# Designing a small binder for a bacterial inositol-phosphate phosphatase

A tryptophan sits on a helix beside an accessible β-strand, marking the site studied here on a bacterial inositol-phosphate phosphatase. Our candidate partner is a 92-residue minibinder. Every structure and outcome below is computed, and none has been measured.

Target: MHDYQHSVVSLALCYQDEIVMGIVYNPFHEEIFSAIKGKGSFLNGQPIKVSKAEKLSDTIIGLGTGKRELADENFARFRRVFGACQDVRRIGSAALELAYTACGRQDGYFEIYLNPWDYAAGMLLVQEAGGIVTDFAGNPLNPREGGSVVGTNGNIHGELLKLL

Starting binder: EEEIEIKFDDNNRTFIFREGGWVLLVNINKDGLKPKRDRLFEILMELTKEVFEDFGDDFDDLNNYDEEDEEKIRKLFRRLMKIFKEDRDDDD

Computed backbone of the complex, before any changes:
């Protein structure tokens, strides 16, 4: 049984409950995503922004498959999302999924459970690129705790949350 | 004063460094192939140099993935804390 594993580095610096800097590095594609709070997001030194898609039906949504114990619940979400969006993708790394959302290669991403070391850098990347990141209830995430994660271009956030 | 937590499983290695309200979270997704270890820290240092003007010294050739990586990341953590702490104190 073979799968495509990703070798991804995610690094985030937090002060108290605030994420102040994030880096996501994908050495296989030689891509360095970076953000400093208040200073925007970058890919290999070039500014990036989330996509401009306005309707969920026009979007590509990244899927977090989660652990096998949660597969039935998570696949029900995949079915609803696939039925509403243009297409789905699975990259296999939460950090990279959020980085791709930050640079507009996809319009959103969701995962039923992630730890702060999985999502903190990617969350700042999305936020500094003009997107929105929340849990499945639409609440802000606290980088001290794990939970569900939804990151999007912002425009589609409300529509996507209704399906999660 | 400093607290270090290291977690790992088959696919991930996680380093958590905490000091004085600061937290550095590092997650390396393992696939049995290091992303050319001698380049990982080099790239992090180059990126931080790009972001924080002049981060400092020439990059040392550190090819050991084990405890040496932890020490390199701790040095990065201390440097990052100073940079962002000074920015906060100088925020006018």
């Amino acid at each position: 049984m073979h799968d495509y594993q990703h070798s991804v580095v995610s690094l985030a610096l937090c002060y108290q409950d605030e994420i102040v800097m994030g880096i996501v590095y994908n050495p296989f594609h030689e891509e360095i995503f970076s953000a400093i709070k208040g200073k925007g997001s970058f890919l290999n030194g070039q500014p990036i922004k989330v996509s401009k898609a306005e309707k969920l039906s026009d979007t590509i949504i990244g899927l977090g498959t989660g652990k096998r114990e949660l597969a039935d619940e998570n696949f029900a979400r995949f079915r609803r999302v696939f039925g509403a969006c243009q297409d789905v993708r699975r990259i296999g790394s939460a950090a990279l999924e959020l980085a791709y959302t930050a640079c507009g290669r996809q319009d959103g991403y969701f995962e039923i459970y992630l730890n702060p070391w999985d999502y903190a850098a990617g969350m700042l990347l999305v936020q500094e690129a003009g997107g929105i990141v929340t849990d499945f209830a639409g609440n802000p995430l606290n980088p001290r705790e794990g939970g569900s994660v939804v990151g999007t271009n912002g425009n589609i956030h409300g529509e996507l949350l209704k399906l999660l | 004063e400093e607290e270090i937590e290291i977690k790992f499983d088959d696919n991930n290695r996680t380093f958590i460094f905490r000091e004085g309200g600061w937290v550095l979270l590092v997650n390396i997704n393992k696939d049995g192939l290091k992303p050319k270890r001698d380049r990982l820290f080099e790239i992090l240092m180059e990126l931080t140099k790009e972001v924080f003007e002049d981060f400092g010294d020439d990059f040392d050739d550190l090819n050991n993935y084990d405890e040496e990586d932890e020490e390199k990341i701790r040095k990065l953590f201390r440097r990052l804390m100073k940079i962002f702490k000074e920015d906060r104190d100088d925020d006018d």

The binder's third strand pairs with the target's backbone from Val8 to Gln16. Binder residues Lys7, Thr14, Ile16, Leu25 and Asn27 surround the tryptophan, target Trp117, while two binder helices cover the target's sheet.

Each variant is compared with the baseline, the best design so far. Mutations are always in the binder, and the residues they touch belong to the target.

## Leu25Arg, Asn27Thr, Leu76Phe and Arg88Gln

What happens when two of the tryptophan's neighbours change? Leu25 packs against target Pro116 and Trp117, Asn27 against Trp117, and Arg88 against Tyr15. Leu76 grazes Leu11.

Prediction: Binding is much weaker, and no reliable pose emerges. A charged arginine may suit Leu25's nonpolar surroundings poorly.

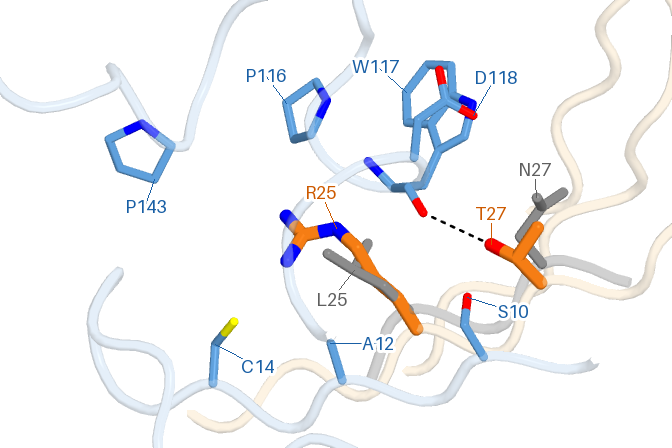
Leu25Arg and Asn27Thr near target Pro116 and Trp117, with old side chains gray, new ones orange and target residues blue. In every panel, a dashed line is a polar contact in that particular model; the text follows the consensus of the predictions, so the two can differ.

## Leu24Tyr, Leu25Gln, Leu40Val and Thr48Val

Can the pairing strand take more polar side chains? Leu24 rests on target Leu11 and Leu13, and Leu25 on Pro116 and Trp117. Leu40 touches Val9 and Tyr25, while Thr48 brushes Ile23.

Prediction: A large loss, with no convincing placement of the binder. Replacing both strand leucines plausibly disrupts hydrophobic packing on both faces.

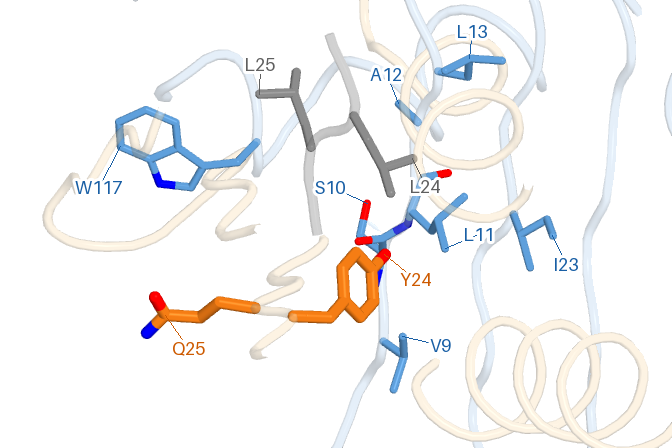
Leu25Gln and Leu24Tyr, laid onto the earlier pose, near target Leu11, Leu13 and Trp117.

## Leu24Lys, Leu25Gln, Asn27Gln and Leu76Val

How do long polar side chains fare? The same two leucines change, along with Asn27 beside target Trp117 and Leu76 at the fringe of Leu11.

Prediction: The effect is negative. Gln25 hydrogen-bonds to the backbone of target Trp117, and Gln27 to Asp118. However, the binder shifts, and positions 24 and 25 lose Leu11 and Pro116 respectively. The new bonds apparently cannot repay the lost packing.

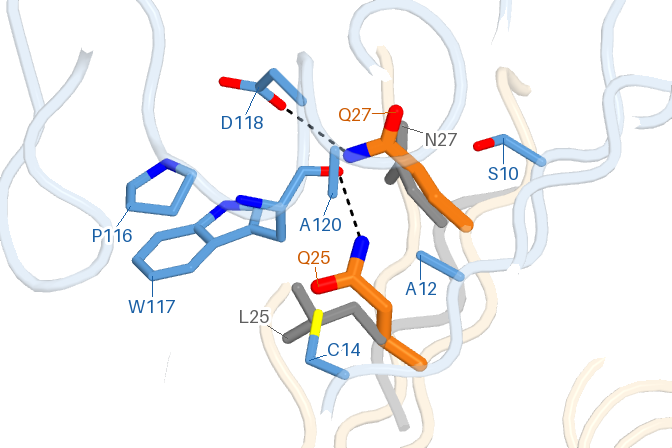
Leu25Gln and Asn27Gln near target Trp117 and Asp118.

## Gly21Tyr, Trp22Met, Leu24Met and Leu25Met

What about methionines along the strand? Trp22 lies against target Leu13 and Tyr15, followed by the two packing leucines. Gly21 makes a backbone hydrogen bond to Gln16.

Prediction: These mutations are expected to hurt. The methionines keep the same partners and Tyr21 adds packing on target Tyr15 and Gln16, but binder Phe84 loses Met21 and Ile36. Flexible methionines may cost more to hold in place.

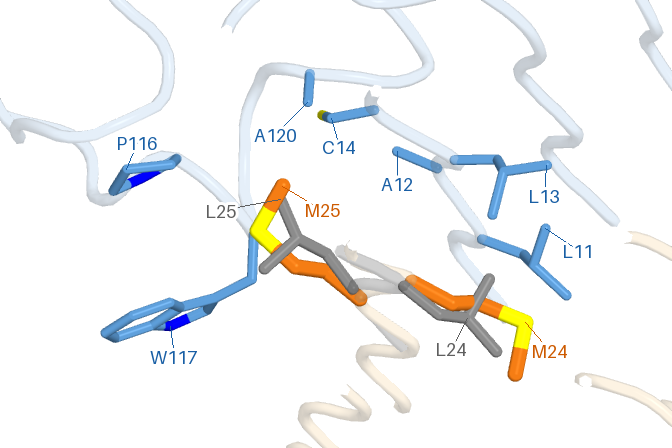
Leu25Met and Leu24Met near target Leu11, Leu13 and Trp117.

## Leu44Trp and Phe84Ile

Can bulk move from one binder helix to the other? Leu44 only skims target Leu11 and Ile23, whereas Phe84 contacts Leu13, Val20, Met21 and Ile36.

Prediction: The variant is much less likely to bind, by the model, which finds no dependable pose. Tryptophan could crowd the interface, isoleucine could leave a gap, or both.

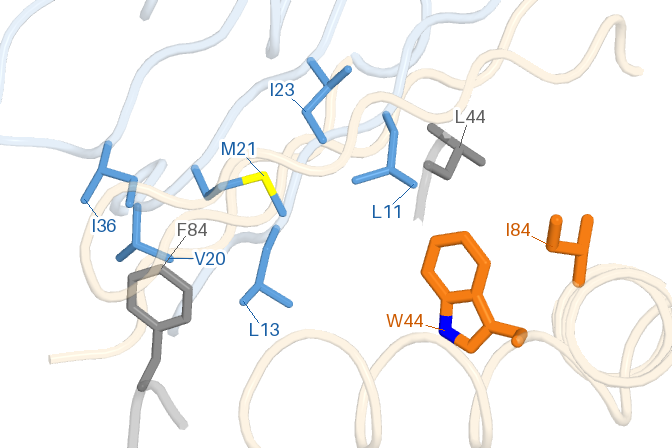
Phe84Ile and Leu44Trp, laid onto the earlier pose, near target Leu11, Met21 and Ile36.

## Leu24Met, Asn27Gln, Asn29Asp and Asp31Leu

How sensitive is the strand's far end? Asn27 and Asn29 pair with the backbone of target Ser10 and Val8. Leu24 covers Leu11 and Leu13, and Asp31 grazes Ser7.

Prediction: Binding is essentially unchanged, so the baseline stays. Both backbone bonds survive a shift in pose. Gln27 gains a hydrogen bond to target Asp118, perhaps offset by Met24 losing Leu13 and binder Leu47 losing Ile32.

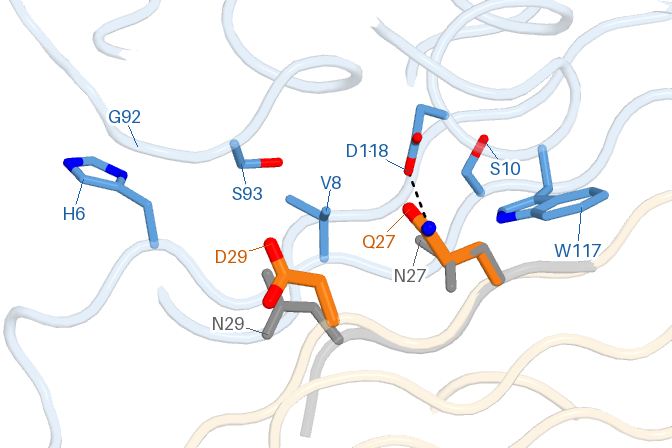
Asn27Gln and Asn29Asp near target Val8, Ser10 and Asp118.

## Leu24His, Asn29Tyr, Ile43Tyr and Phe84His

Do polar rings suit the sheet? Leu24 and Phe84 share target Leu13, Ile43 packs against Tyr25 and Ile32, and Asn29 pairs with Val8.

Prediction: Binding is far weaker, without a trustworthy pose. Burying two histidines against greasy side chains is a likely cost.

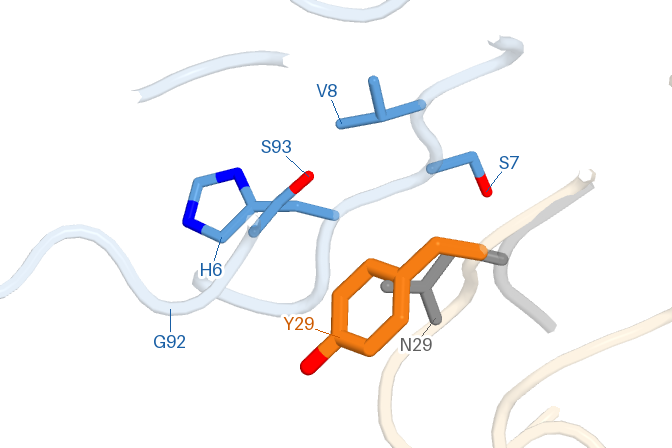
Asn29Tyr near target His6, Val8 and Ser93.

## Leu25Tyr, Lys30Arg, Arg37Gln and Arg88Gln

What does a ring do beside the tryptophan? Leu25 contacts target Pro116 and Trp117, and Arg88 contacts Tyr15. Lys30 brushes Gln5, while Arg37 has no lasting partner.

Prediction: A gain, and all four mutations enter the baseline. Binder Tyr25 keeps leucine's contacts, adds target Ala12 and Cys14, and hydrogen-bonds to the backbone of Pro143. The other three touch little or nothing. Tyrosine, combining a broad packing surface with a polar tip, is the likeliest contributor, though it is not tested alone.

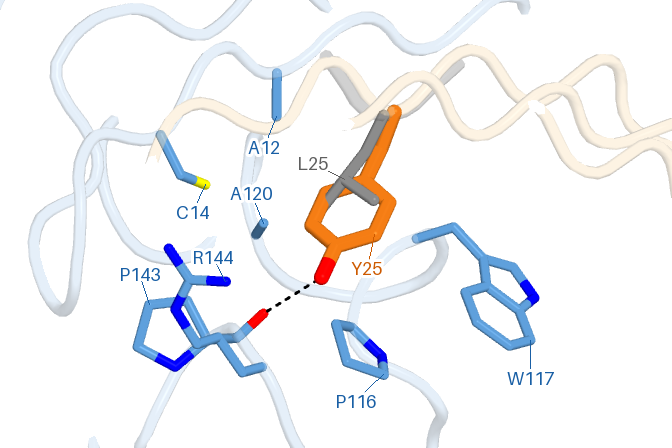
Leu25Tyr near target Cys14, Trp117 and Pro143.

## Lys7Glu, Ile16Tyr, Tyr25Phe and Arg30Val

Can the cluster around the tryptophan be rearranged? Binder Lys7, Ile16 and Tyr25 all touch target Trp117, and the tyrosine also bonds to Pro143. Arg30 skims His6 and Ser7.

Prediction: The effect is strongly negative. Phe25 has no hydroxyl for target Pro143, Glu7 barely reaches Trp117, and the binder's first helix loses contacts as the pose moves. Any of these could contribute.

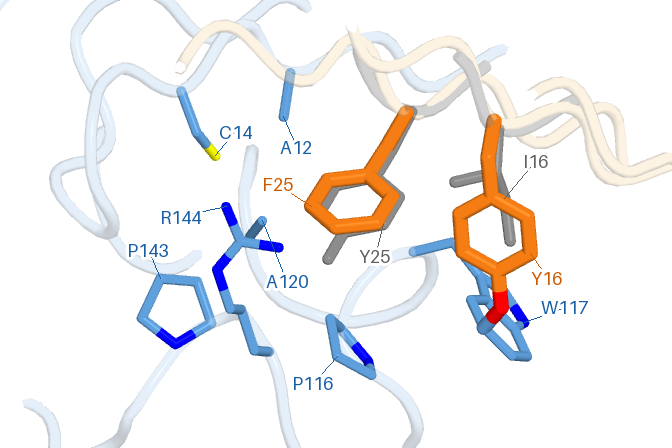
Tyr25Phe and Ile16Tyr near target Trp117 and Pro143.

## Asp31Glu and Phe84Leu

What follows from two conservative substitutions? Asp31 hardly touches target Ser7, while Phe84 sits on the patch formed by Leu13, Val20, Met21 and Ile36.

Prediction: Binding is much weaker. The binder moves, Leu84 holds no stable contact, and binder Leu47 and Phe77 also lose packing. Glu31 remains peripheral, which suggests that the missing ring matters more.

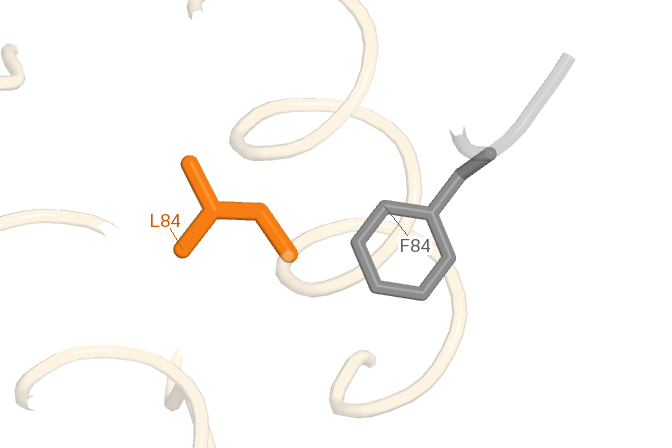
Phe84Leu, with the old binder laid onto the new pose and no target residue close enough to draw.

## Leu24His, Arg30Asn, Leu47Tyr and Glu50Met

How does the first helix respond to a larger side chain? Leu47 packs on target Ile23, Tyr25 and Ile32, and Leu24 on Leu11 and Leu13. Arg30 and Glu50 make only glancing contacts.

Prediction: A loss. In a shifted pose, Tyr47 trades its three partners for target Leu11, which His24 no longer touches. Asn30 hydrogen-bonds to Ser7, but this seems too little to offset the thinner packing.

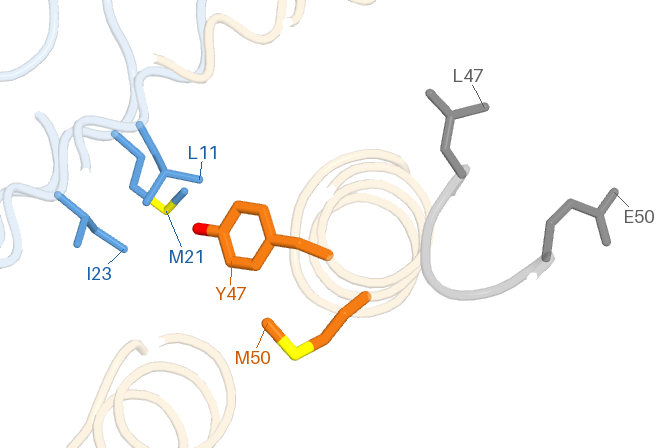
Leu47Tyr and Glu50Met near target Leu11, Met21 and Ile23, with the old binder laid onto the new pose.

## Asn29Ile and Phe77Lys

What if a polar position turns hydrophobic and a hydrophobic one turns charged? Asn29 pairs with the backbone of target Val8, and Phe77 rests on Leu13.

Prediction: Binding is much stronger, making this variant the baseline. Ile29 keeps the backbone bond while the pose shifts. Lys77 now lies against target Tyr25 and Ile32, binder Leu47 and Val51 reach Leu11, and Asn27 hydrogen-bonds to Asp118, although some older contacts disappear. Isoleucine may stabilize the strand, and lysine may favor reseating the helices; their contributions cannot be separated.

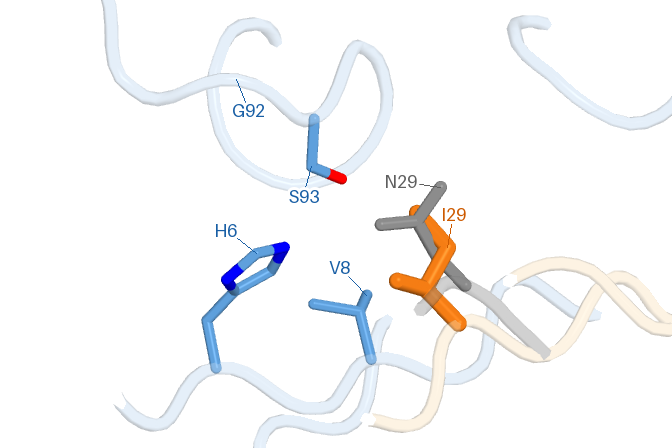
Asn29Ile near target His6, Val8 and Ser93.

## Val26Phe and Asn64Val

Is there room for a ring mid-strand? Val26 packs against target Leu11, and Asn64, in a loop, grazes Lys39.

Prediction: The pair is expected to hurt considerably. Phe26 adds target Val9, but binder Asn27 loses its bond to Asp118, and binder Tyr65 leaves Ile36 and Lys39. The ring may be too bulky, or Val64 may disturb its loop.

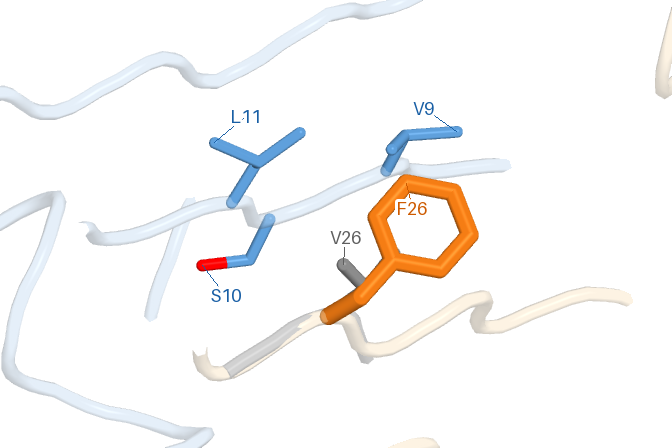
Val26Phe near target Val9, Ser10 and Leu11.

## Val23Gln, Asn64Val, Asp87His and Asp92Asn

What do changes to the strand and tail bring? Val23 pairs with the backbone of target Cys14, and Asn64 brushes Lys39. Neither aspartate has a steady partner.

Prediction: A large loss. Gln23 reaches target Arg144 and His87 hydrogen-bonds to target Tyr25. Yet the binder shifts, dropping the Asp118 bond and the first helix's grip on Leu11, which probably matter more.

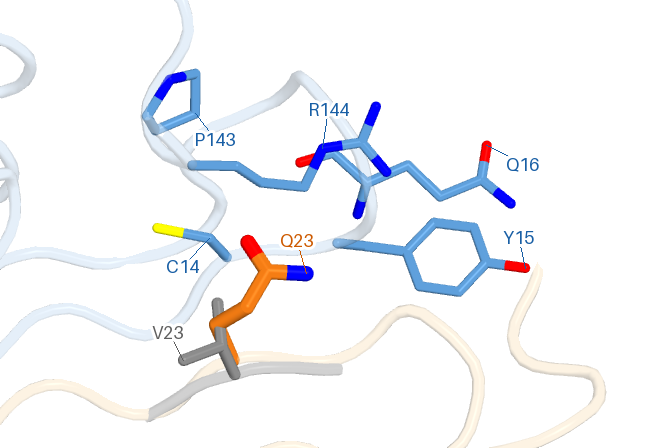
Val23Gln near target Cys14 and Arg144.

## Val23Gln, Tyr25Phe, Asp31Lys and Lys77Leu

How do less polar residues fare at 25 and 77? Binder Tyr25 bonds to target Pro143, while Lys77 lies on the target's own Tyr25 and Ile32. Val23 pairs with Cys14, and Asp31 skims Tyr4 and His6.

Prediction: The model makes binding far less likely. The Pro143 bond vanishes, Leu77 finds no stable partner, and the shifted first helix leaves target Leu11 and Leu13. The tyrosine hydroxyl and the lysine may both help hold the baseline's arrangement.

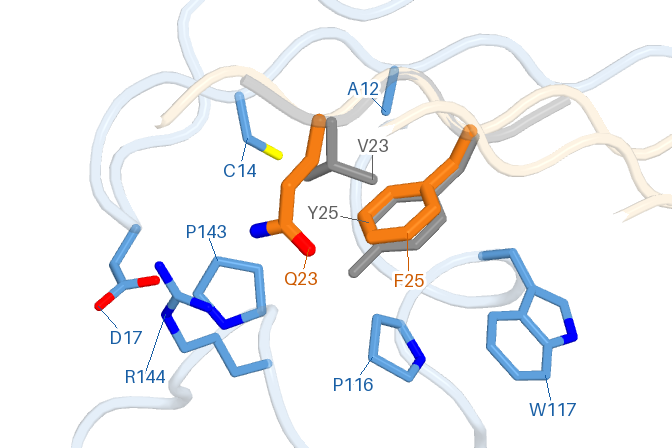
Tyr25Phe and Val23Gln near target Cys14, Trp117 and Pro143.

## What this target wants from a binder

The best design carries Leu25Tyr, Asn29Ile, Lys30Arg, Arg37Gln, Phe77Lys and Arg88Gln. Its modelled interface is confident, and its predicted binding is much stronger than at the start.

Final binder: EEEIEIKFDDNNRTFIFREGGWVLYVNIIRDGLKPKQDRLFEILMELTKEVFEDFGDDFDDLNNYDEEDEEKIRKLKRRLMKIFKEDQDDDD

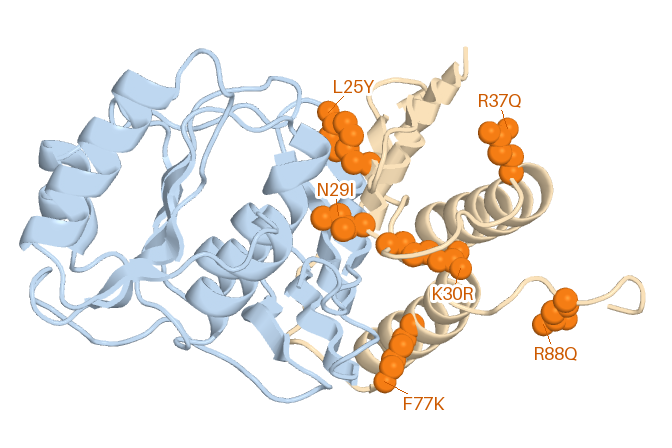
The final complex, with the target pale blue, the binder pale orange and mutated side chains as orange spheres.

The predictions favor a strand that pairs with the target through binder positions 21, 23, 25, 27 and 29. On one face, they favor tyrosine at 25, packing on target Trp117 and bonding to Pro143, with binder Lys7, Thr14 and Ile16 nearby. An amide at 27 can reach Asp118. On the other face, binder Trp22, Leu24, Val26 and Ile28 give hydrophobic cover to target Val9, Leu11, Leu13 and Tyr15.

Over the sheet, the predictions favor Ile29 and Lys77 together, with aliphatic Leu47 and Val51 on target Leu11. They also favor keeping Phe84, which ends up against target Ser7, Val9, Tyr25 and Pro27, though its replacements are tested only before that move.

Most evidence comes from combined mutations, but it argues against polar residues at 24, removing the hydroxyl at 25, and giving up hydrophobic packing for an extra hydrogen bond.